The target was the CdiI C-terminal domain-containing protein from Actinomycetes.

Target sequence: MDLIFWTVADYSRSWERALRELEASDNSTSCLISSITDPETANFIFCWPIYREGESVHVQNSIIFLDGLEEEFNPQEPWRYVEARSLVDEDGNQISEWSTTVSEVRRFRESIGGQ

Starting nanobody, numbered sequentially along the chain, as is the target: QVQLQESGGGLVQAGGSLRLSCAASGNISSIDMTGWYRQAPGKERELVASITSRGRILYADSVKGRFTISRDNAKNTVYLQMNSLKPEDTAVYYCAATRLPPPDFGEFDPEPEEYWGQGTQVTVSS

Predicted structure:
Amino acid sequence: MDLIFWTVADYSRSWERALRELEASDNSTSCLISSITDPETANFIFCWPIYREGESVHVQNSIIFLDGLEEEFNPQEPWRYVEARSLVDEDGNQISEWSTTVSEVRRFRESIGGQ
Amino acid sequence: QVQLQESGGGLVQAGGSLRLSCAASGNISSIDMTGWYRQAPGKERELVASITSRGRILYADSVKGRFTISRDNAKNTVYLQMNSLKPEDTAVYYCAATRLPPPDFGEFDPEPEEYWGQGTQVTVSS
Repeated sequence: MDLIFWTVADYSRSWERALRELEASDNSTSCLISSITDPETANFIFCWPIYREGESVHVQNSIIFLDGLEEEFNPQEPWRYVEARSLVDEDGNQISEWSTTVSEVRRFRESIGGQ
Repeated sequence: QVQLQESGGGLVQAGGSLRLSCAASGNISSIDMTGWYRQAPGKERELVASITSRGRILYADSVKGRFTISRDNAKNTVYLQMNSLKPEDTAVYYCAATRLPPPDFGEFDPEPEEYWGQGTQVTVSS
């Protein structure tokens, strides 16, 4: 986690917003920014895409490559840059993920939000 | 408890080639090696080649057609073959790995979200 551009409080606010996005529907997608440097000068961001399927939530590990974007990167809505969930990459290797529940995600969101 | 070690840097003339290696060790079961990055003096660190972005290989425009990323999963090692090197490629080169959060997101996991190697210097003389 890079702490030069964002503080811990900035990450917490971003994560709280991203986890609320999963409540929009029972088949929603969000994204946690795990490390960010200044997007005006950097060309990448580390992130955790999050995929909701009913009561199940799946989390993956990814990079947002900023040079390929058609518009300015919006760190307030990182889920806009996440691709659909896949279990295998283009080489046939399994994509690393773990699974949890909506209830666990809500408990975590409440613990970081203080709300 | 993850360690990344880069090797293969050095001094080379323009038009030359180098092959970088990055080996991961320690508790590597929950990490993904993400690729190669570089930082020139007075500049910010930039992604050069990604090995994992939904399983796609991505290159910065400045290196496309000259650099090739690859990996050997049995050795937990990622490589960067650098051909047709230019003075503008002079930088410290880093590999990085990222980890998934624990299943309950863990309140105070002491492990960082990303790991960086110490870097290997590549110097391209004109």

All structures and outcomes here were computed, and none comes from a measurement.

In the presence of serine in place of the binder's Thr52, predicted binding appeared enhanced. This CDR2 threonine had only grazed target Ile63, and serine made no steady contact. Elsewhere, binder Asp32 gained packing against target Asn61, while binder Arg54 lost its salt bridge to target Glu83. These mixed changes did not clearly explain the gain. The candidate became the reference, carrying Ser52 forward.

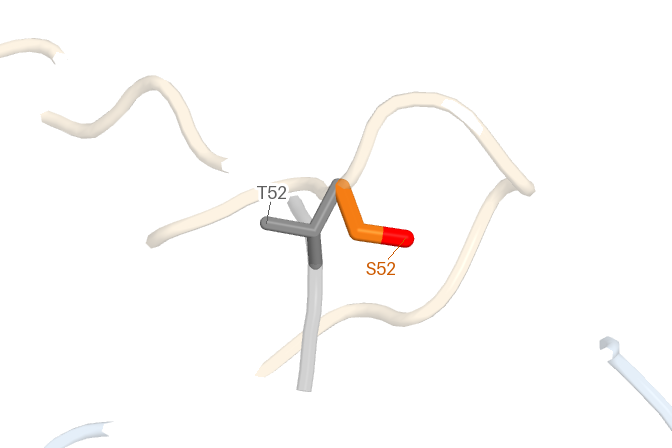
Serine in place of binder Thr52, with the old side chain gray and the new one orange; target residues, blue in the close-ups, are too distant to appear here. Dashes in these pictures mark polar contacts in a single prediction; the text follows the consensus of the predictions, so the two can differ.

Tyrosine in place of Asp32, in CDR1, was expected to weaken binding greatly. Aspartate had hydrogen-bonded to target Asn61 and Ser96, whereas the candidate could not be placed on the target with confidence. A bulky ring probably could not stand in for a short hydrogen-bond acceptor at this polar spot.

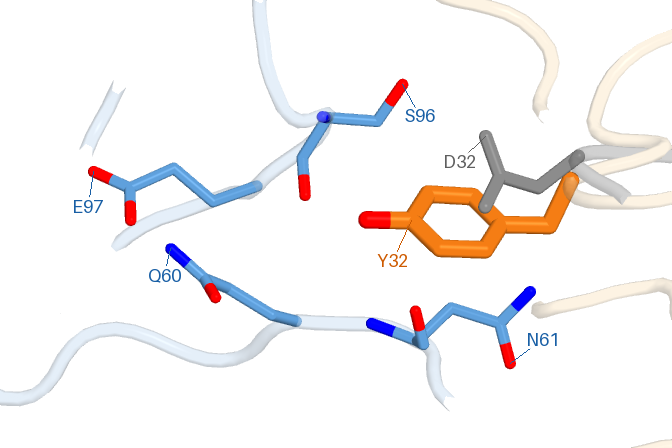
Tyrosine in place of binder Asp32, near target Asn61 and Ser96.

With threonine in place of Met33, glutamate in place of Leu100 and valine in place of Pro101, modelled binding came out far weaker than for the reference. In CDR3, Leu100 had nestled among target Gln60, Asn61, Ser96, Glu97 and Trp98, but glutamate only brushed Asn61 and Ser96. Valine still touched target Trp98, yet lost proline's backbone hydrogen bond to it and the packing on target Trp48 and Val59. Threonine lost Met33's faint contacts. Disrupting this largely nonpolar fit was a plausible cause, though no edit could be blamed individually.

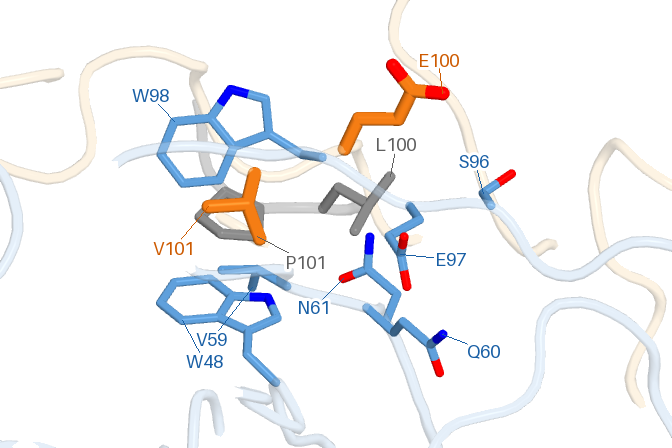
Glutamate and valine in place of binder Leu100 and Pro101, near target Trp48, Val59, Asn61 and Trp98.

For lysine in place of Arg56, glutamine in place of Leu100 and serine in place of Glu114, the predicted verdict was strongly unfavorable. The binder shifted, and glutamine found hydrogen bonds to target Ser34, Asn61 and the Cys47 backbone while giving up most of leucine's neighbors. Serine lost Glu114's hydrogen bond to target Ser35 and its packing on target Phe46. Lysine hardly reached target Asp89, where arginine had rested. The new hydrogen bonds apparently did not repay the losses.

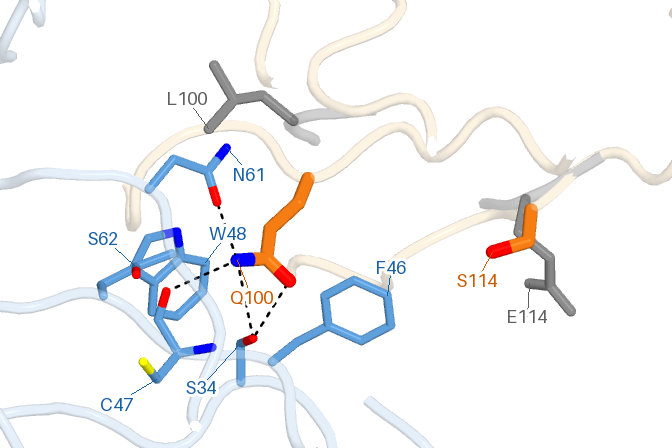
Glutamine and serine in place of binder Leu100 and Glu114, near target Ser34, Phe46, Trp48 and Asn61.

With glycine in place of Ser53, the computed grip was no tighter or looser than before. This CDR2 serine had only skimmed target Ser96, so removing its side chain probably cost little. The reference kept serine.

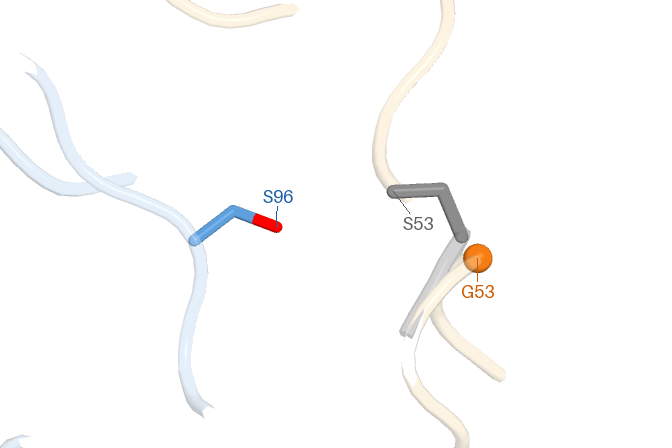
Glycine in place of binder Ser53, beside target Ser96.

In the presence of tyrosine in place of Thr98, phenylalanine in place of Pro102 and arginine in place of Glu107, predicted binding appeared sharply diminished. No reliable pose emerged for this CDR3 candidate. Thr98 had packed on target Phe46 and hydrogen-bonded to target Asn61, while Pro102 lay lightly against target Trp98. Glu107 had formed a salt bridge with target Arg107 and a hydrogen bond with target Ser111. Reversing that charge could have turned attraction into repulsion, although its effect was not isolated.

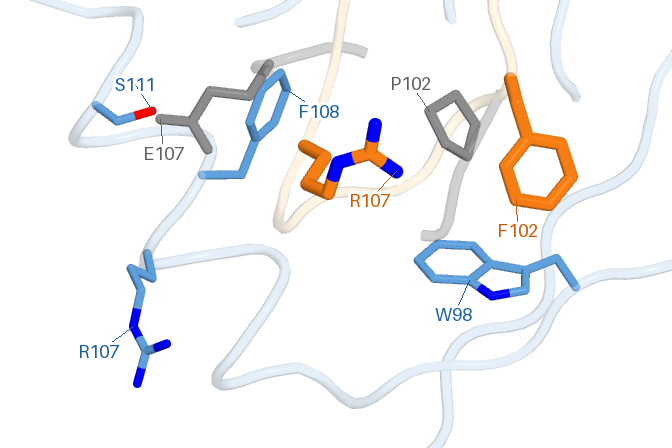
Phenylalanine and arginine in place of binder Pro102 and Glu107, near target Trp98, Arg107, Phe108 and Ser111.

Tyrosine in place of Thr98, on its own, was expected to weaken binding. The binder adopted a different pose, in which tyrosine had no lasting target contact. Threonine offers both a methyl group and a hydroxyl in a small volume, which suited target Phe46 and Asn61. Tyrosine was probably too long for that space.

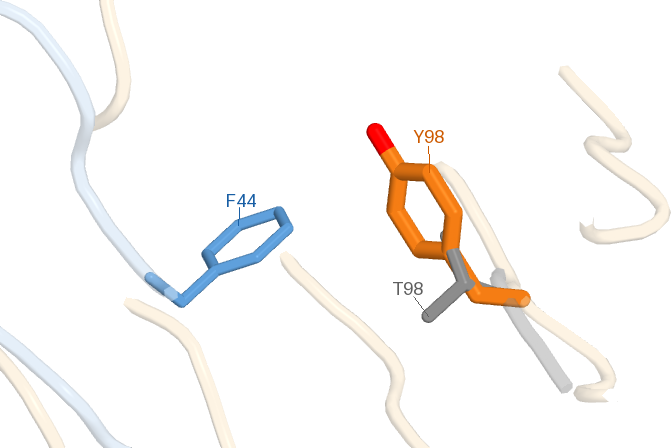
Tyrosine in place of binder Thr98, with target Phe44.

With tyrosine in place of Asp32, lysine in place of Arg54 and leucine in place of Pro102, modelled binding came out far below the reference. The candidate had no dependable pose. Besides Asp32's hydrogen bonds, the edits put at risk those from Arg54 to target Gln94 and Ser96; Pro102 had made little contact. Since Tyr32 alone had already caused a large predicted drop, this result said little about the other edits.

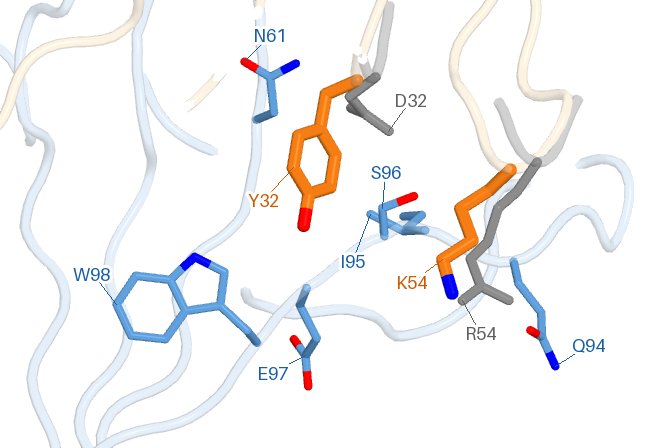
Tyrosine and lysine in place of binder Asp32 and Arg54, near target Asn61, Gln94 and Ser96.

For tyrosine in place of Arg56, phenylalanine in place of Pro101 and valine in place of Pro103, the computed verdict was heavily unfavorable. Again the binder's position was uncertain. Arg56 had leaned on target Asp89, Pro101 had fitted against target Trp48, Val59 and Trp98, and Pro103 had just grazed that last tryptophan. Proline restricts the backbone, so replacing two may have loosened CDR3 as well as disturbing its packing.

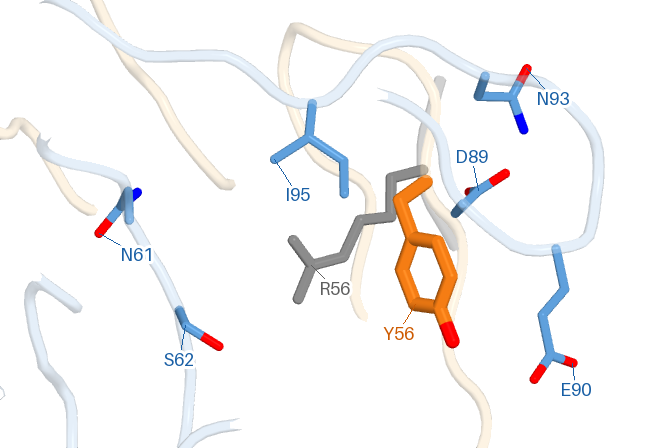
Tyrosine in place of binder Arg56, near target Asp89, Glu90, Asn93 and Ile95.

With leucine in place of Gly55, tyrosine in place of Leu100 and glutamate in place of Asp104, the predicted grip was much looser than before. The backbone hydrogen bond from Gly55 to target Asn93 disappeared, perhaps because leucine could not adopt glycine's conformation. Tyrosine reached target Asn61 and hydrogen-bonded to the target Ser96 backbone, but lost leucine's packing on target Gln60, Glu97 and Trp98. Binder position 104 stayed peripheral, making the other edits likelier causes.

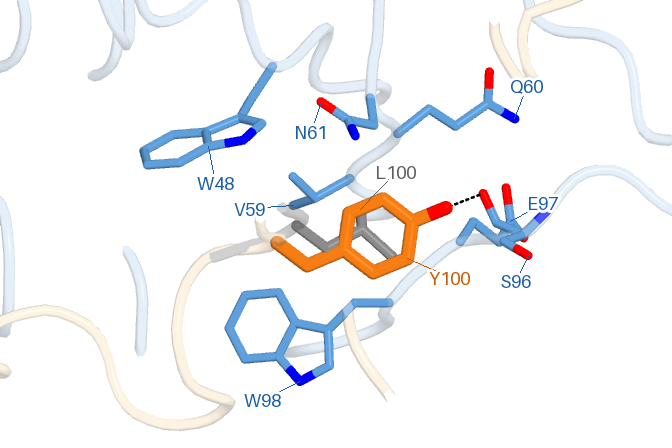
Tyrosine in place of binder Leu100, among target Gln60, Asn61, Ser96, Glu97 and Trp98.

In the presence of tyrosine in place of Thr98, phenylalanine in place of Leu100 and isoleucine in place of Phe105, modelled binding appeared greatly diminished. No trustworthy pose was found. Phe105 had filled a hydrophobic patch formed by target Leu32, Val59, Trp98, Val105 and Phe108, which the smaller isoleucine might cover poorly. The drop exceeded that for Tyr98 alone, suggesting that at least one of the other edits added harm.

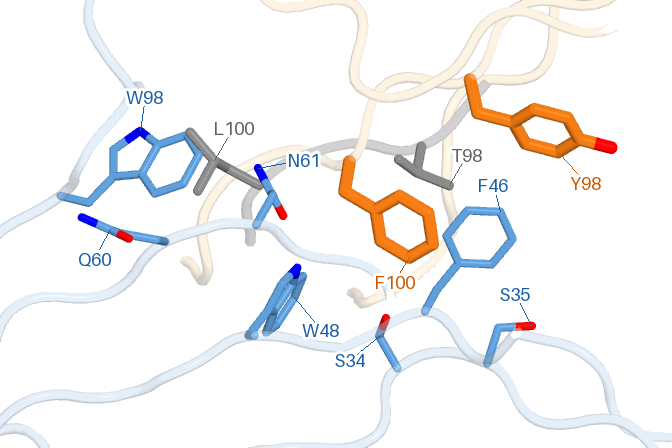
Tyrosine and phenylalanine in place of binder Thr98 and Leu100, near target Phe46, Trp48, Asn61 and Trp98.

Isoleucine in place of Arg99, in CDR3, was expected to weaken binding. Arginine's backbone had hydrogen-bonded to target Trp48, whereas isoleucine made no steady contact and the binder sat differently. Because the lost bond came from the backbone, the effect was probably indirect, with the branched side chain perhaps reshaping the loop.

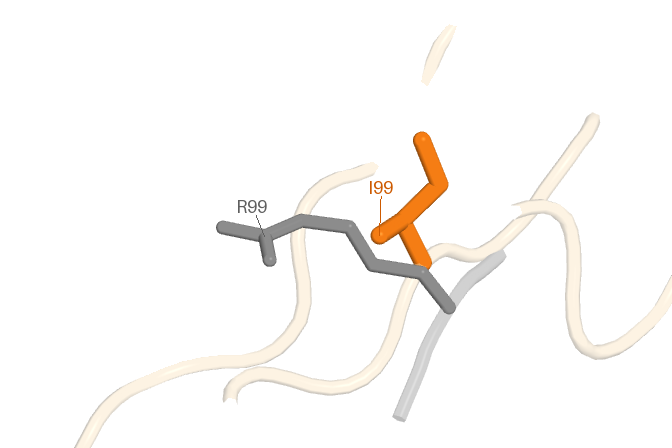
Isoleucine in place of binder Arg99, with no target residue near enough to draw.

With threonine in place of Ser53, histidine in place of Arg54 and histidine in place of Pro103, predicted binding came out stronger than for the reference. Thr53 touched target Ser96 as lightly as serine had. His54 kept arginine's packing on target Gln94 and hydrogen bond to target Ser96, though not its hydrogen bond to Gln94. His103 packed against target Trp98, which proline had scarcely reached. That ring-to-ring contact may have helped, but the credit could not be divided. All three edits were carried into the new reference.

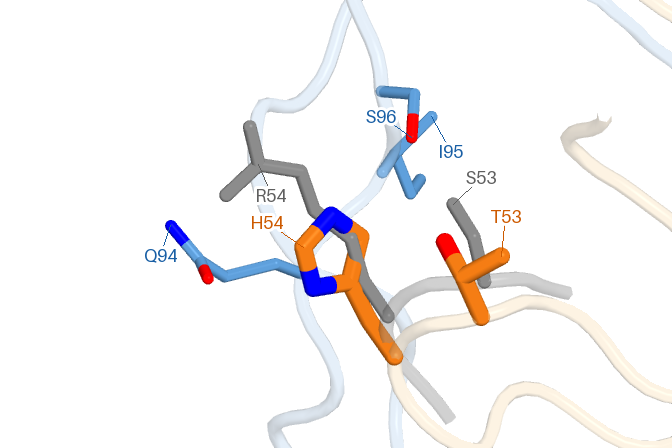
Threonine and histidine in place of binder Ser53 and Arg54, beside target Gln94, Ile95 and Ser96.

For asparagine in place of Asp104, the computed binding verdict was neutral. The binder's aspartate had only brushed target Phe108, and asparagine made similarly faint contacts with target Trp98, Glu104 and Phe108. The charge at this edge of CDR3 seemed to matter little, and the reference stood.

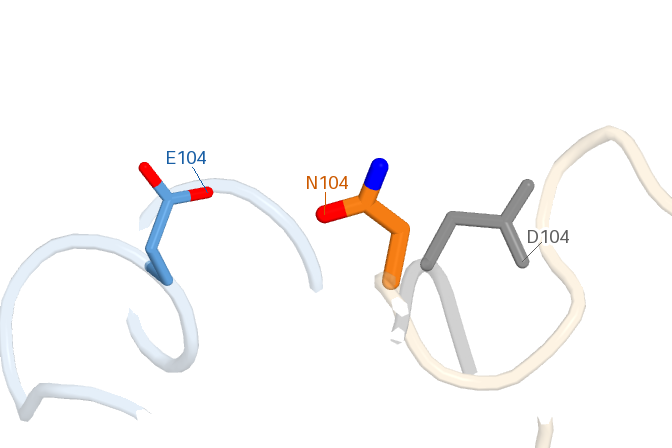
Asparagine in place of binder Asp104, near target Glu104.

With proline in place of Leu58, the modelled grip was looser than before. Leucine had packed on target Ile63, while proline met target Phe65 in a shifted pose. Binder His54 lost its contacts with target Gln94 and Ser96, and binder Gly55 lost its hydrogen bond to target Asn93. Proline's rigid backbone probably distorted CDR2, so the cost spread beyond the edited residue.

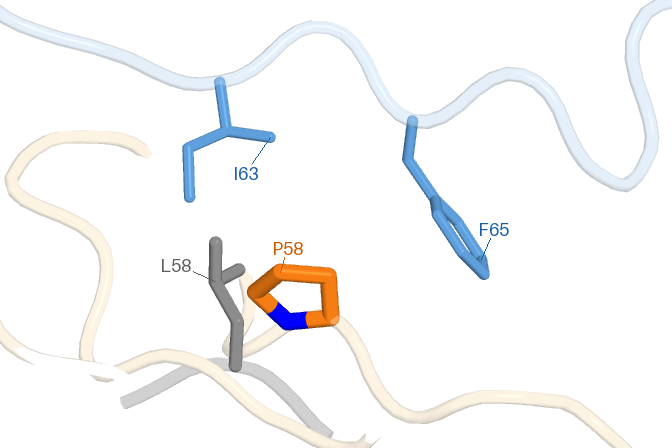
Proline in place of binder Leu58, near target Ile63 and Phe65.

The best design therefore carried Ser52, Thr53, His54 and His103. It was predicted to bind far better than the starting nanobody, with a confidently modelled interface.

Final sequence: QVQLQESGGGLVQAGGSLRLSCAASGNISSIDMTGWYRQAPGKERELVASISTHGRILYADSVKGRFTISRDNAKNTVYLQMNSLKPEDTAVYYCAATRLPPHDFGEFDPEPEEYWGQGTQVTVSS

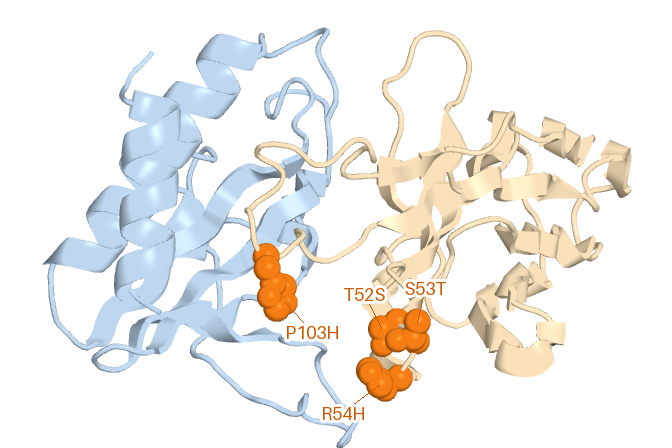
The final complex, with the target pale blue, the binder pale orange and the side chains that differ from the start as orange spheres.

The predictions favored a binder whose CDR3 fitted closely around target Trp98 and its neighbors, using leucine at 100, proline at 101 and an aromatic ring at 105, although these positions were only changed alongside others. They also favored small polar side chains at binder positions 32 and 98, both hydrogen-bonding to target Asn61, and retaining Arg99. The binder's acidic Glu107 and Glu114 met target Arg107 and Ser35. Its framework Tyr37 and Trp116, never edited, covered target Phe44 and Phe46. In CDR2, the favored arrangement had a hydrogen-bonding residue at 54, glycine at 55 and leucine at 58.

The predictions argued against tyrosine at binder position 32 or 98, isoleucine at 99, proline at 58, and combinations that replaced Leu100 or Pro101. The room for change lay at lightly contacting binder positions such as 52, 53, 103 and 104, and in histidine at 54, which kept a hydrogen bond to target Ser96.